Variants of a nanobody designed against a Bacteroidota transcriptional regulator

Target, a predicted transcriptional regulator from Bacteroidota: MSNQKQKPSEAELEILQELWDKPGLTVTDIHQKLEAKKQVGYTTTLKQMQRMHDKGMLSRKKEGKLFIYFAELDEQLIKNSIFSKLSETLFKGSAKDMMMHLLGNQETTEEELRELRQWIEAKEKGGSK

Starting nanobody, numbered sequentially along the chain: EVQLLESGGGEVQPGGSLRLSCAASGFTISRSPMSWYRQAPGKQREWVSYISIAGETRYAESVKGRFTISRDNAKNTLYLQMSSLRAEDTAVYYCAKAVMTPDGGERRRTATVWGQGTLVTVKP

Co-folded model of the target and the binder:
């Protein structure tokens, strides 16, 4: 369970998401982006990024006097892995049940439901109508 | 579609050099870690080298100091420069698009796409 083919922690995903959005950022760049959303210290971000580099989740190179960082984990594979794990763990592998749970527990507007319906209909017809 | 095409294999004398190329299409190689593997006749495929997105490189102990992985982002091409070749380097060489799987002690690379391979033969 823990430490097997596990997803990154929430804190790690926050850093990965910033680097997936824009690669080649410094610790200061990442810290400023995180600080805009929550209370976090610079040293906390620095240590987290150093640990992620040591684990191979990030790579880095020198650009002048500073390191710039890159996310080594593939965004689509990580997100798909997290989705699959949630589906298996909480919904017995049923993507339908997971979707129904999310729709039932969040406010979904009539417009959102209509868009979902249209998307499903298009997928059933191969997306050509 | 993601595709990898190796080239540059051939016959070489011991102590000789070769440069293998791997042309990538369907993705940008500078945004993915990349690896080389090899498989000698009758043996399991083994990891040779990788290059990270930032350009950090690693090598299997058996090739360290003799092989250099690199890439040309403008050509979307991965290279393996091999020098001081030995008979035990005879193998089919494959390039691979890799993903990183975190684990507790050592980084693990898992290849998601493979090329067809290029044969390197080092004469006895």

All structures were computed, and every statement about binding was inferred from them rather than measured.

1. The change M100V, in CDR3, made the nanobody more likely to bind, by the model. Met100 had rested against target Gly56 and Leu73, whereas Val100 lay against Glu72 and Leu73. A compact, branched side chain may fit this target loop better than the long, flexible methionine. This candidate replaced the starting design as the reference, the design on which the next changes were made and judged.

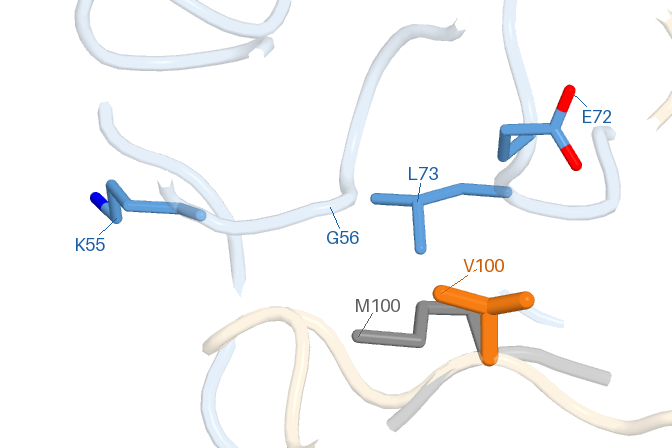
M100V beside target Lys55, Gly56, Glu72 and Leu73, with the old side chain in gray, the new one in orange and target residues in blue. These views use one predicted model apiece and draw its polar contacts as dashes; some don't hold up in repeat predictions, and the text doesn't count them.

2. A54Y in CDR2 was combined with G104W in CDR3, and the predicted effect was strongly negative. Ala54 had nestled against target Ser59, Arg60, Lys61 and Phe70, with a backbone hydrogen bond to Ser59, while Gly104 had bonded backbone to backbone with target Lys55. The candidate could not be placed reliably on the target, so its contacts were unknown. Aromatic rings may have crowded either site, and neither change could be blamed alone.

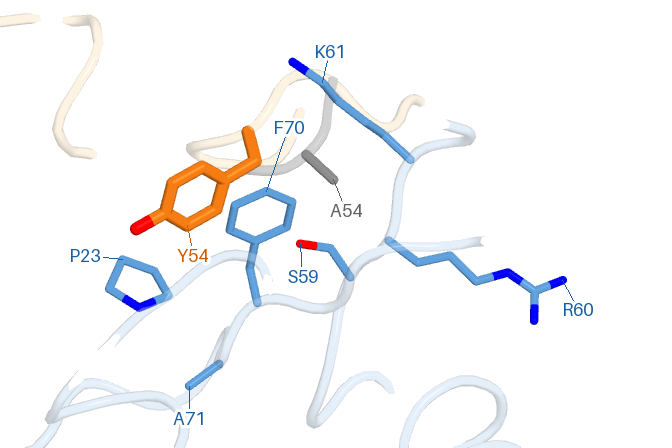
A54Y with the surrounding target residues, including Ser59, Arg60, Lys61 and Phe70.

3. With A54E alone, the candidate was expected to be a far weaker binder. The model again found no dependable arrangement of the complex. Although target Arg60 and Lys61 might seem good partners for an acid, the alanine sat close against the target's strands, probably leaving too little room for a longer, charged side chain. Ala54 was retained.

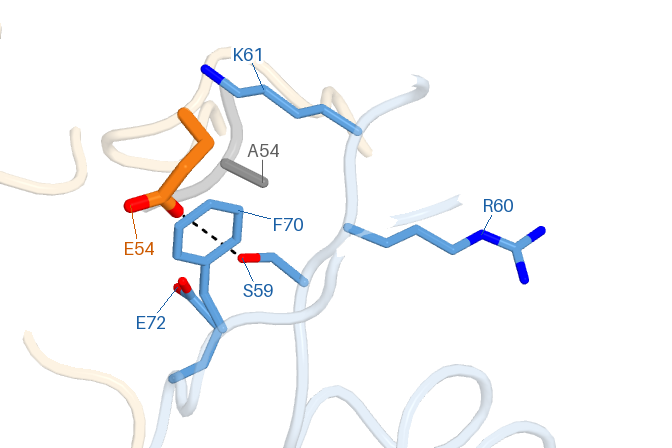
A54E with target Ser59, Arg60, Lys61, Phe70 and Glu72.

4. The CDR3 changes P102L and R107P together had a positive predicted effect. Pro102 had touched target Gln6, Pro8 and Ile78, and Leu102 spread across Lys7, Pro8, Met57, Leu73 and Ile78, a largely nonpolar patch. Arg107 had lacked a consistent partner, whereas Pro107 settled against target Lys55 and Gly56. Elsewhere, binder Val99 gained contact with target Asp74, binder Val100 formed a backbone-to-backbone hydrogen bond with that residue, and binder Glu56 bonded to the backbone of target Arg60. These gains suggested a better-seated loop, perhaps stiffened by the new proline. Both changes entered the reference.

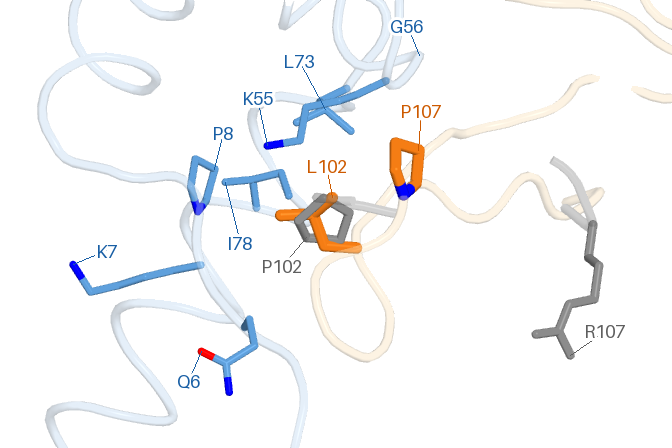
P102L and R107P with target Gln6, Lys7, Pro8, Lys55, Gly56, Leu73 and Ile78.

5. P107H left the nanobody less likely to bind, by the model. His107 kept the proline's contact with target Gly56 but not with Lys55. Binder Val99 and Val100 also lost their contacts with target Asp74, including the backbone hydrogen bond. The proline, which was kept, may therefore have shaped CDR3 in addition to touching the target.

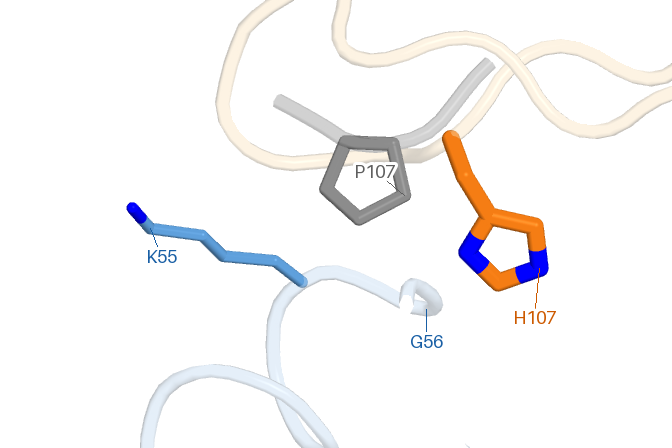
P107H near target Lys55 and Gly56, with the previous binder superimposed on the new pose.

6. A candidate carrying I53M in CDR2 and V100W in CDR3 was expected to be a much weaker binder. Both new residues kept their predecessors' partners: target Phe70 and Glu72 for Met53, and Glu72, Leu73 and Asp74 for Trp100. However, binder Pro107 came away from target Lys55 and Gly56, and binder Glu56 lost its bond to the backbone of target Arg60. Altered bulk or shape may have displaced neighbouring parts of the loops, though the responsible change was not isolated.

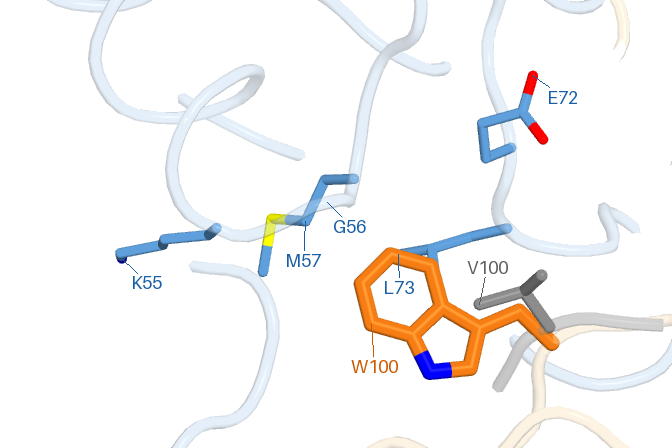
V100W with target Lys55, Gly56, Met57, Glu72 and Leu73.

7. The predicted effect of R58E, a charge reversal in CDR2, was neutral. Neither arginine nor glutamate made lasting contact with the target, which probably explains why the charge mattered little. Binder Leu102 lost touch with target Met57 at no evident cost. The reference kept Arg58.

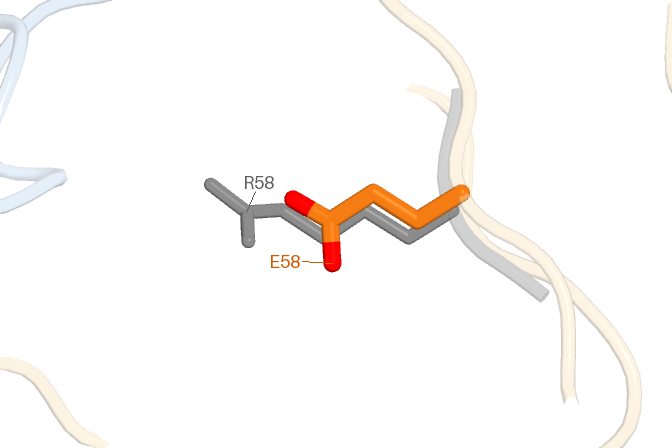
R58E, with no target residue near enough to be drawn.

8. After L102Q in CDR3, the nanobody was about as likely to bind as the reference, by the model. Of the leucine's broad patch on the target, Gln102 held only Pro8, while binder Pro107 gained contact with target Leu73. Either that gain compensated, or the leucine's nonpolar contacts contributed less than their extent suggested. The change was not adopted.

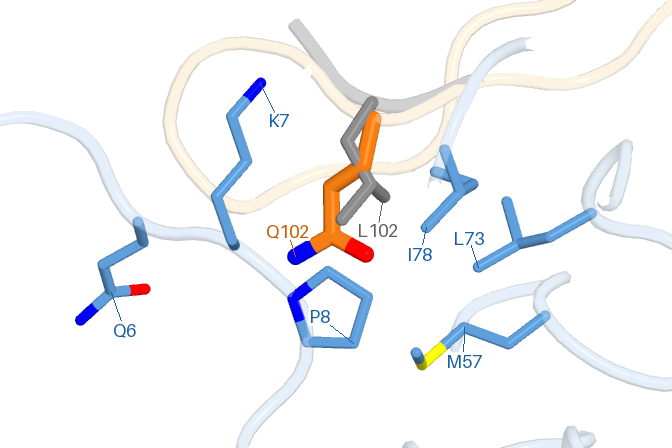
L102Q with target Gln6, Lys7, Pro8, Met57, Leu73 and Ile78.

9. G104D, also in CDR3, made no appreciable difference to predicted binding. In this reference, Gly104 only grazed target Lys5 and Gln6, and Asp104 brushed the same residues and Asn3. Binder Gly105 gained a backbone-to-backbone hydrogen bond with target Lys5, but a bond to this possibly mobile end of the target may be worth little. Gly104 stayed.

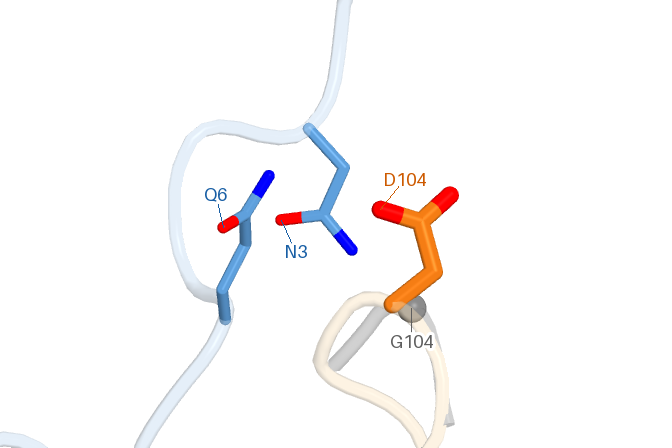
G104D beside target Asn3 and Gln6.

10. Pairing E56D in CDR2 with G105Y in CDR3 had a large negative predicted effect. Glu56 had lain along target His53 and Ser59, hydrogen bonding to His53 and to the backbone of Arg60. Asp56 only skimmed Ser59 and Arg60. Tyr105 found no regular partner, where glycine had lightly touched target Gln6. Aspartate keeps the charge but is one methylene shorter, so lost reach was a plausible cause, although the tyrosine may also have contributed.

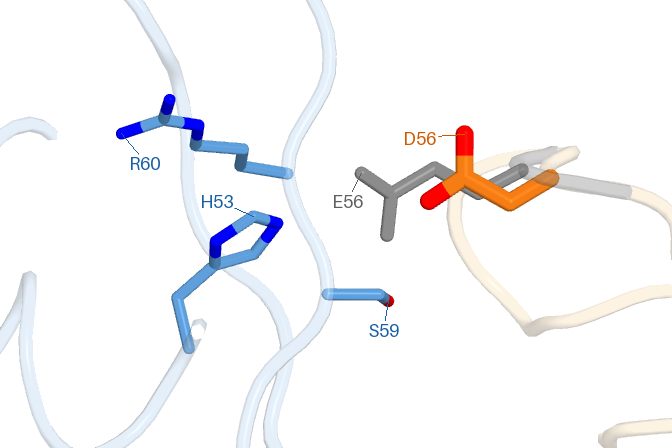
E56D with target His53, Ser59 and Arg60.

11. The T101S candidate was expected to be neither a stronger nor a weaker binder. In CDR3, Thr101 had made marginal contact with target Leu73, Leu77 and Ile78, and Ser101 rested against Leu77 on a target helix. The threonine's methyl group thus appeared dispensable, and the reference was left as it was.

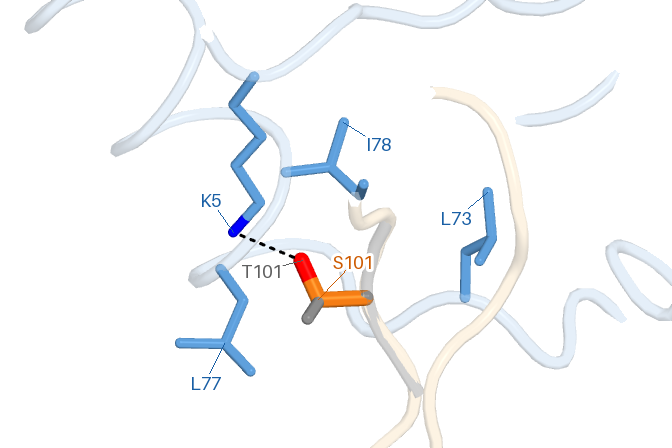
T101S with target Lys5, Leu73, Leu77 and Ile78.

12. By the model, E56L in CDR2 together with V99K in CDR3 made binding far less likely. Leu56, whose side chain cannot form the glutamate's hydrogen bonds, had no persistent contact with the target. Lys99 still lay against target Asp74 and Leu77, as valine had. The contacts pointed to binder position 56, but a penalty for placing a charge beside target Leu77 could not be excluded.

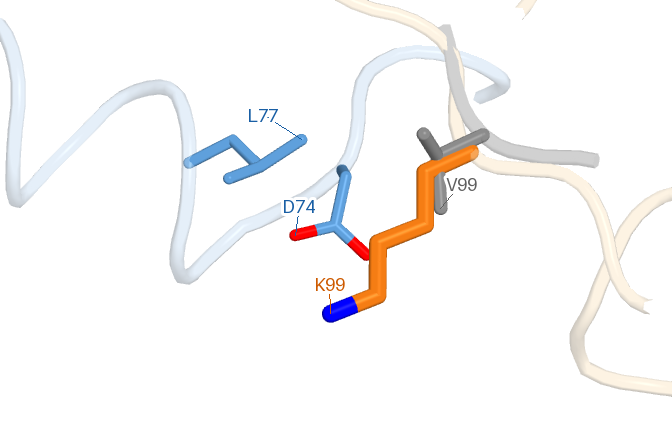
V99K beside target Asp74 and Leu77.

13. For P33H, in CDR1, the predicted effect was negative. Pro33 had scarcely reached target Glu72. His33 formed a hydrogen bond to it, but binder Tyr50 lost its own bond to the same residue. The histidine seemed to displace an existing partner rather than add to it, and removing the proline may also have loosened CDR1.

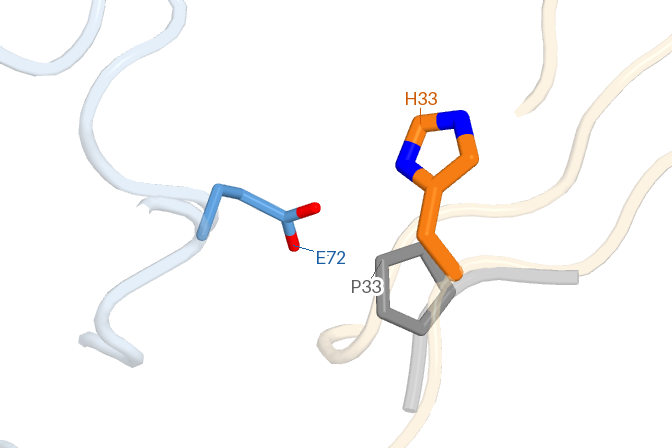
P33H beside target Glu72.

14. The single CDR2 change E56T gave a candidate expected to be a weaker binder. Thr56 made only glancing contact with target Arg60, losing the glutamate's hydrogen bonds and its contacts with His53 and Ser59. A new backbone bond between binder Gly105 and target Lys5 did not make up the difference. In line with the aspartate and leucine candidates, this suggested that the site needs both length and a polar tip.

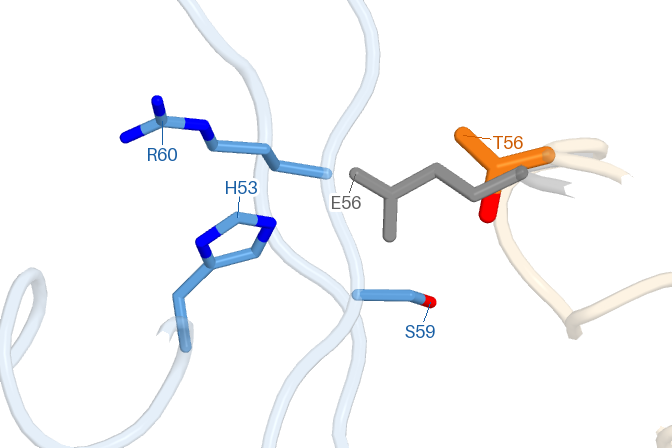
E56T with target His53, Ser59 and Arg60.

15. G104Q left the modelled likelihood of binding essentially unchanged. Gln104 made faint contact with target Gln6, much as glycine had with Lys5 and Gln6. As with aspartate, the added side chain apparently found little to engage at this edge of the interface, and it was not carried forward.

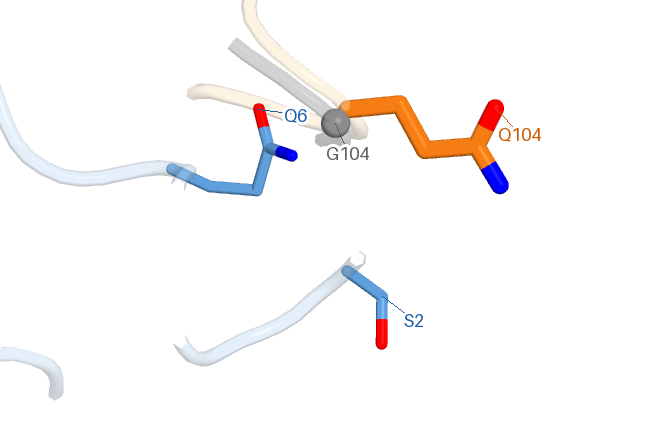
G104Q beside target Ser2 and Gln6.

16. With L102W, the predicted effect was neutral. Trp102 covered target Lys7, Pro8, Met57 and Leu73 as leucine had, gaining Gln6 and giving up Ile78. Taken with the glutamine result, this implied an accommodating site where extra nonpolar surface brought no advantage. Leu102 remained in the reference.

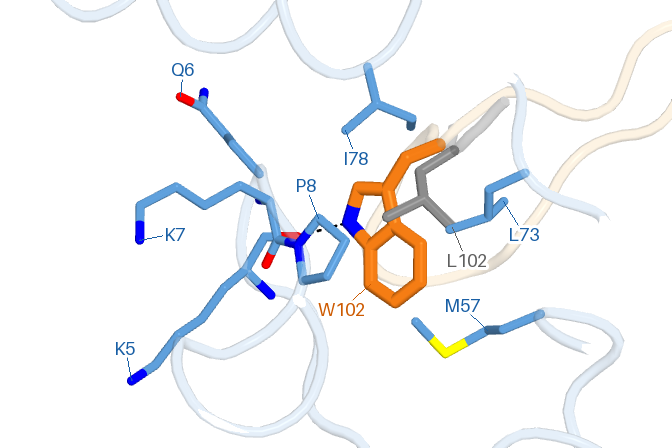
L102W with target Lys5, Gln6, Lys7, Pro8, Met57, Leu73 and Ile78.

17. S52G in CDR2 and G105N in CDR3 produced a candidate less likely to bind, by the model. Ser52 had lightly touched target Ser59 and Glu72, and Gly52 brushed only Glu72. Asn105 lost the glycine's slight contact with target Gln6, while binder Gly104 gained a backbone bond with target Gln4. These small shifts did not explain the outcome, and neither change was kept.

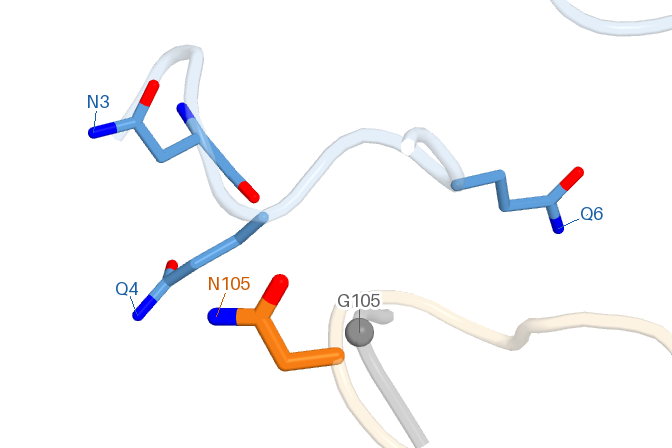
G105N near target Asn3, Gln4 and Gln6.

The best design overall was candidate 4, which carried M100V, P102L and R107P and was expected to be a far stronger binder than the starting nanobody. Its interface was predicted with confidence.

Final sequence: EVQLLESGGGEVQPGGSLRLSCAASGFTISRSPMSWYRQAPGKQREWVSYISIAGETRYAESVKGRFTISRDNAKNTLYLQMSSLRAEDTAVYYCAKAVVTLDGGEPRRTATVWGQGTLVTVKP

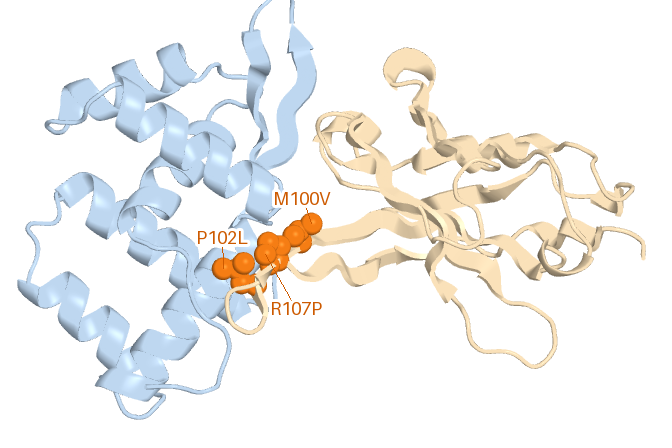
The final complex, with the target in pale blue, the binder in pale orange and the side chains from M100V, P102L and R107P as orange spheres.

The predictions favored a binder that engaged the target's strands with CDR2 and the adjoining loops and helices with CDR3. In CDR2, this meant a small residue, Ala54, against target Ser59, Arg60 and Phe70, and a long hydrogen-bond acceptor, Glu56, reaching target His53 and the Arg60 backbone. Binder Ile53 supplied a nonpolar contact with target Phe70, and both its backbone and binder Tyr50 bonded to target Glu72. In CDR3, the favored arrangement placed compact Val99 and Val100 along the target stretch from Glu72 to Leu77, with a backbone bond to Asp74, and a rigid Pro107 against target Lys55 and Gly56.

Binder positions 58, 101, 102 and 104 tolerated the single changes tried, without predicted gain. The model disfavored glutamate at binder position 54, threonine at 56, and histidine in place of Pro33 or Pro107. Large aromatics at 54 or 100, aspartate or leucine at 56, and lysine at 99 also warranted caution, though they were seen only in paired changes. Overall, the predictions favored side chains that fitted the available space and preserved the central hydrogen bonds over added bulk or new bonds to the target's N-terminus.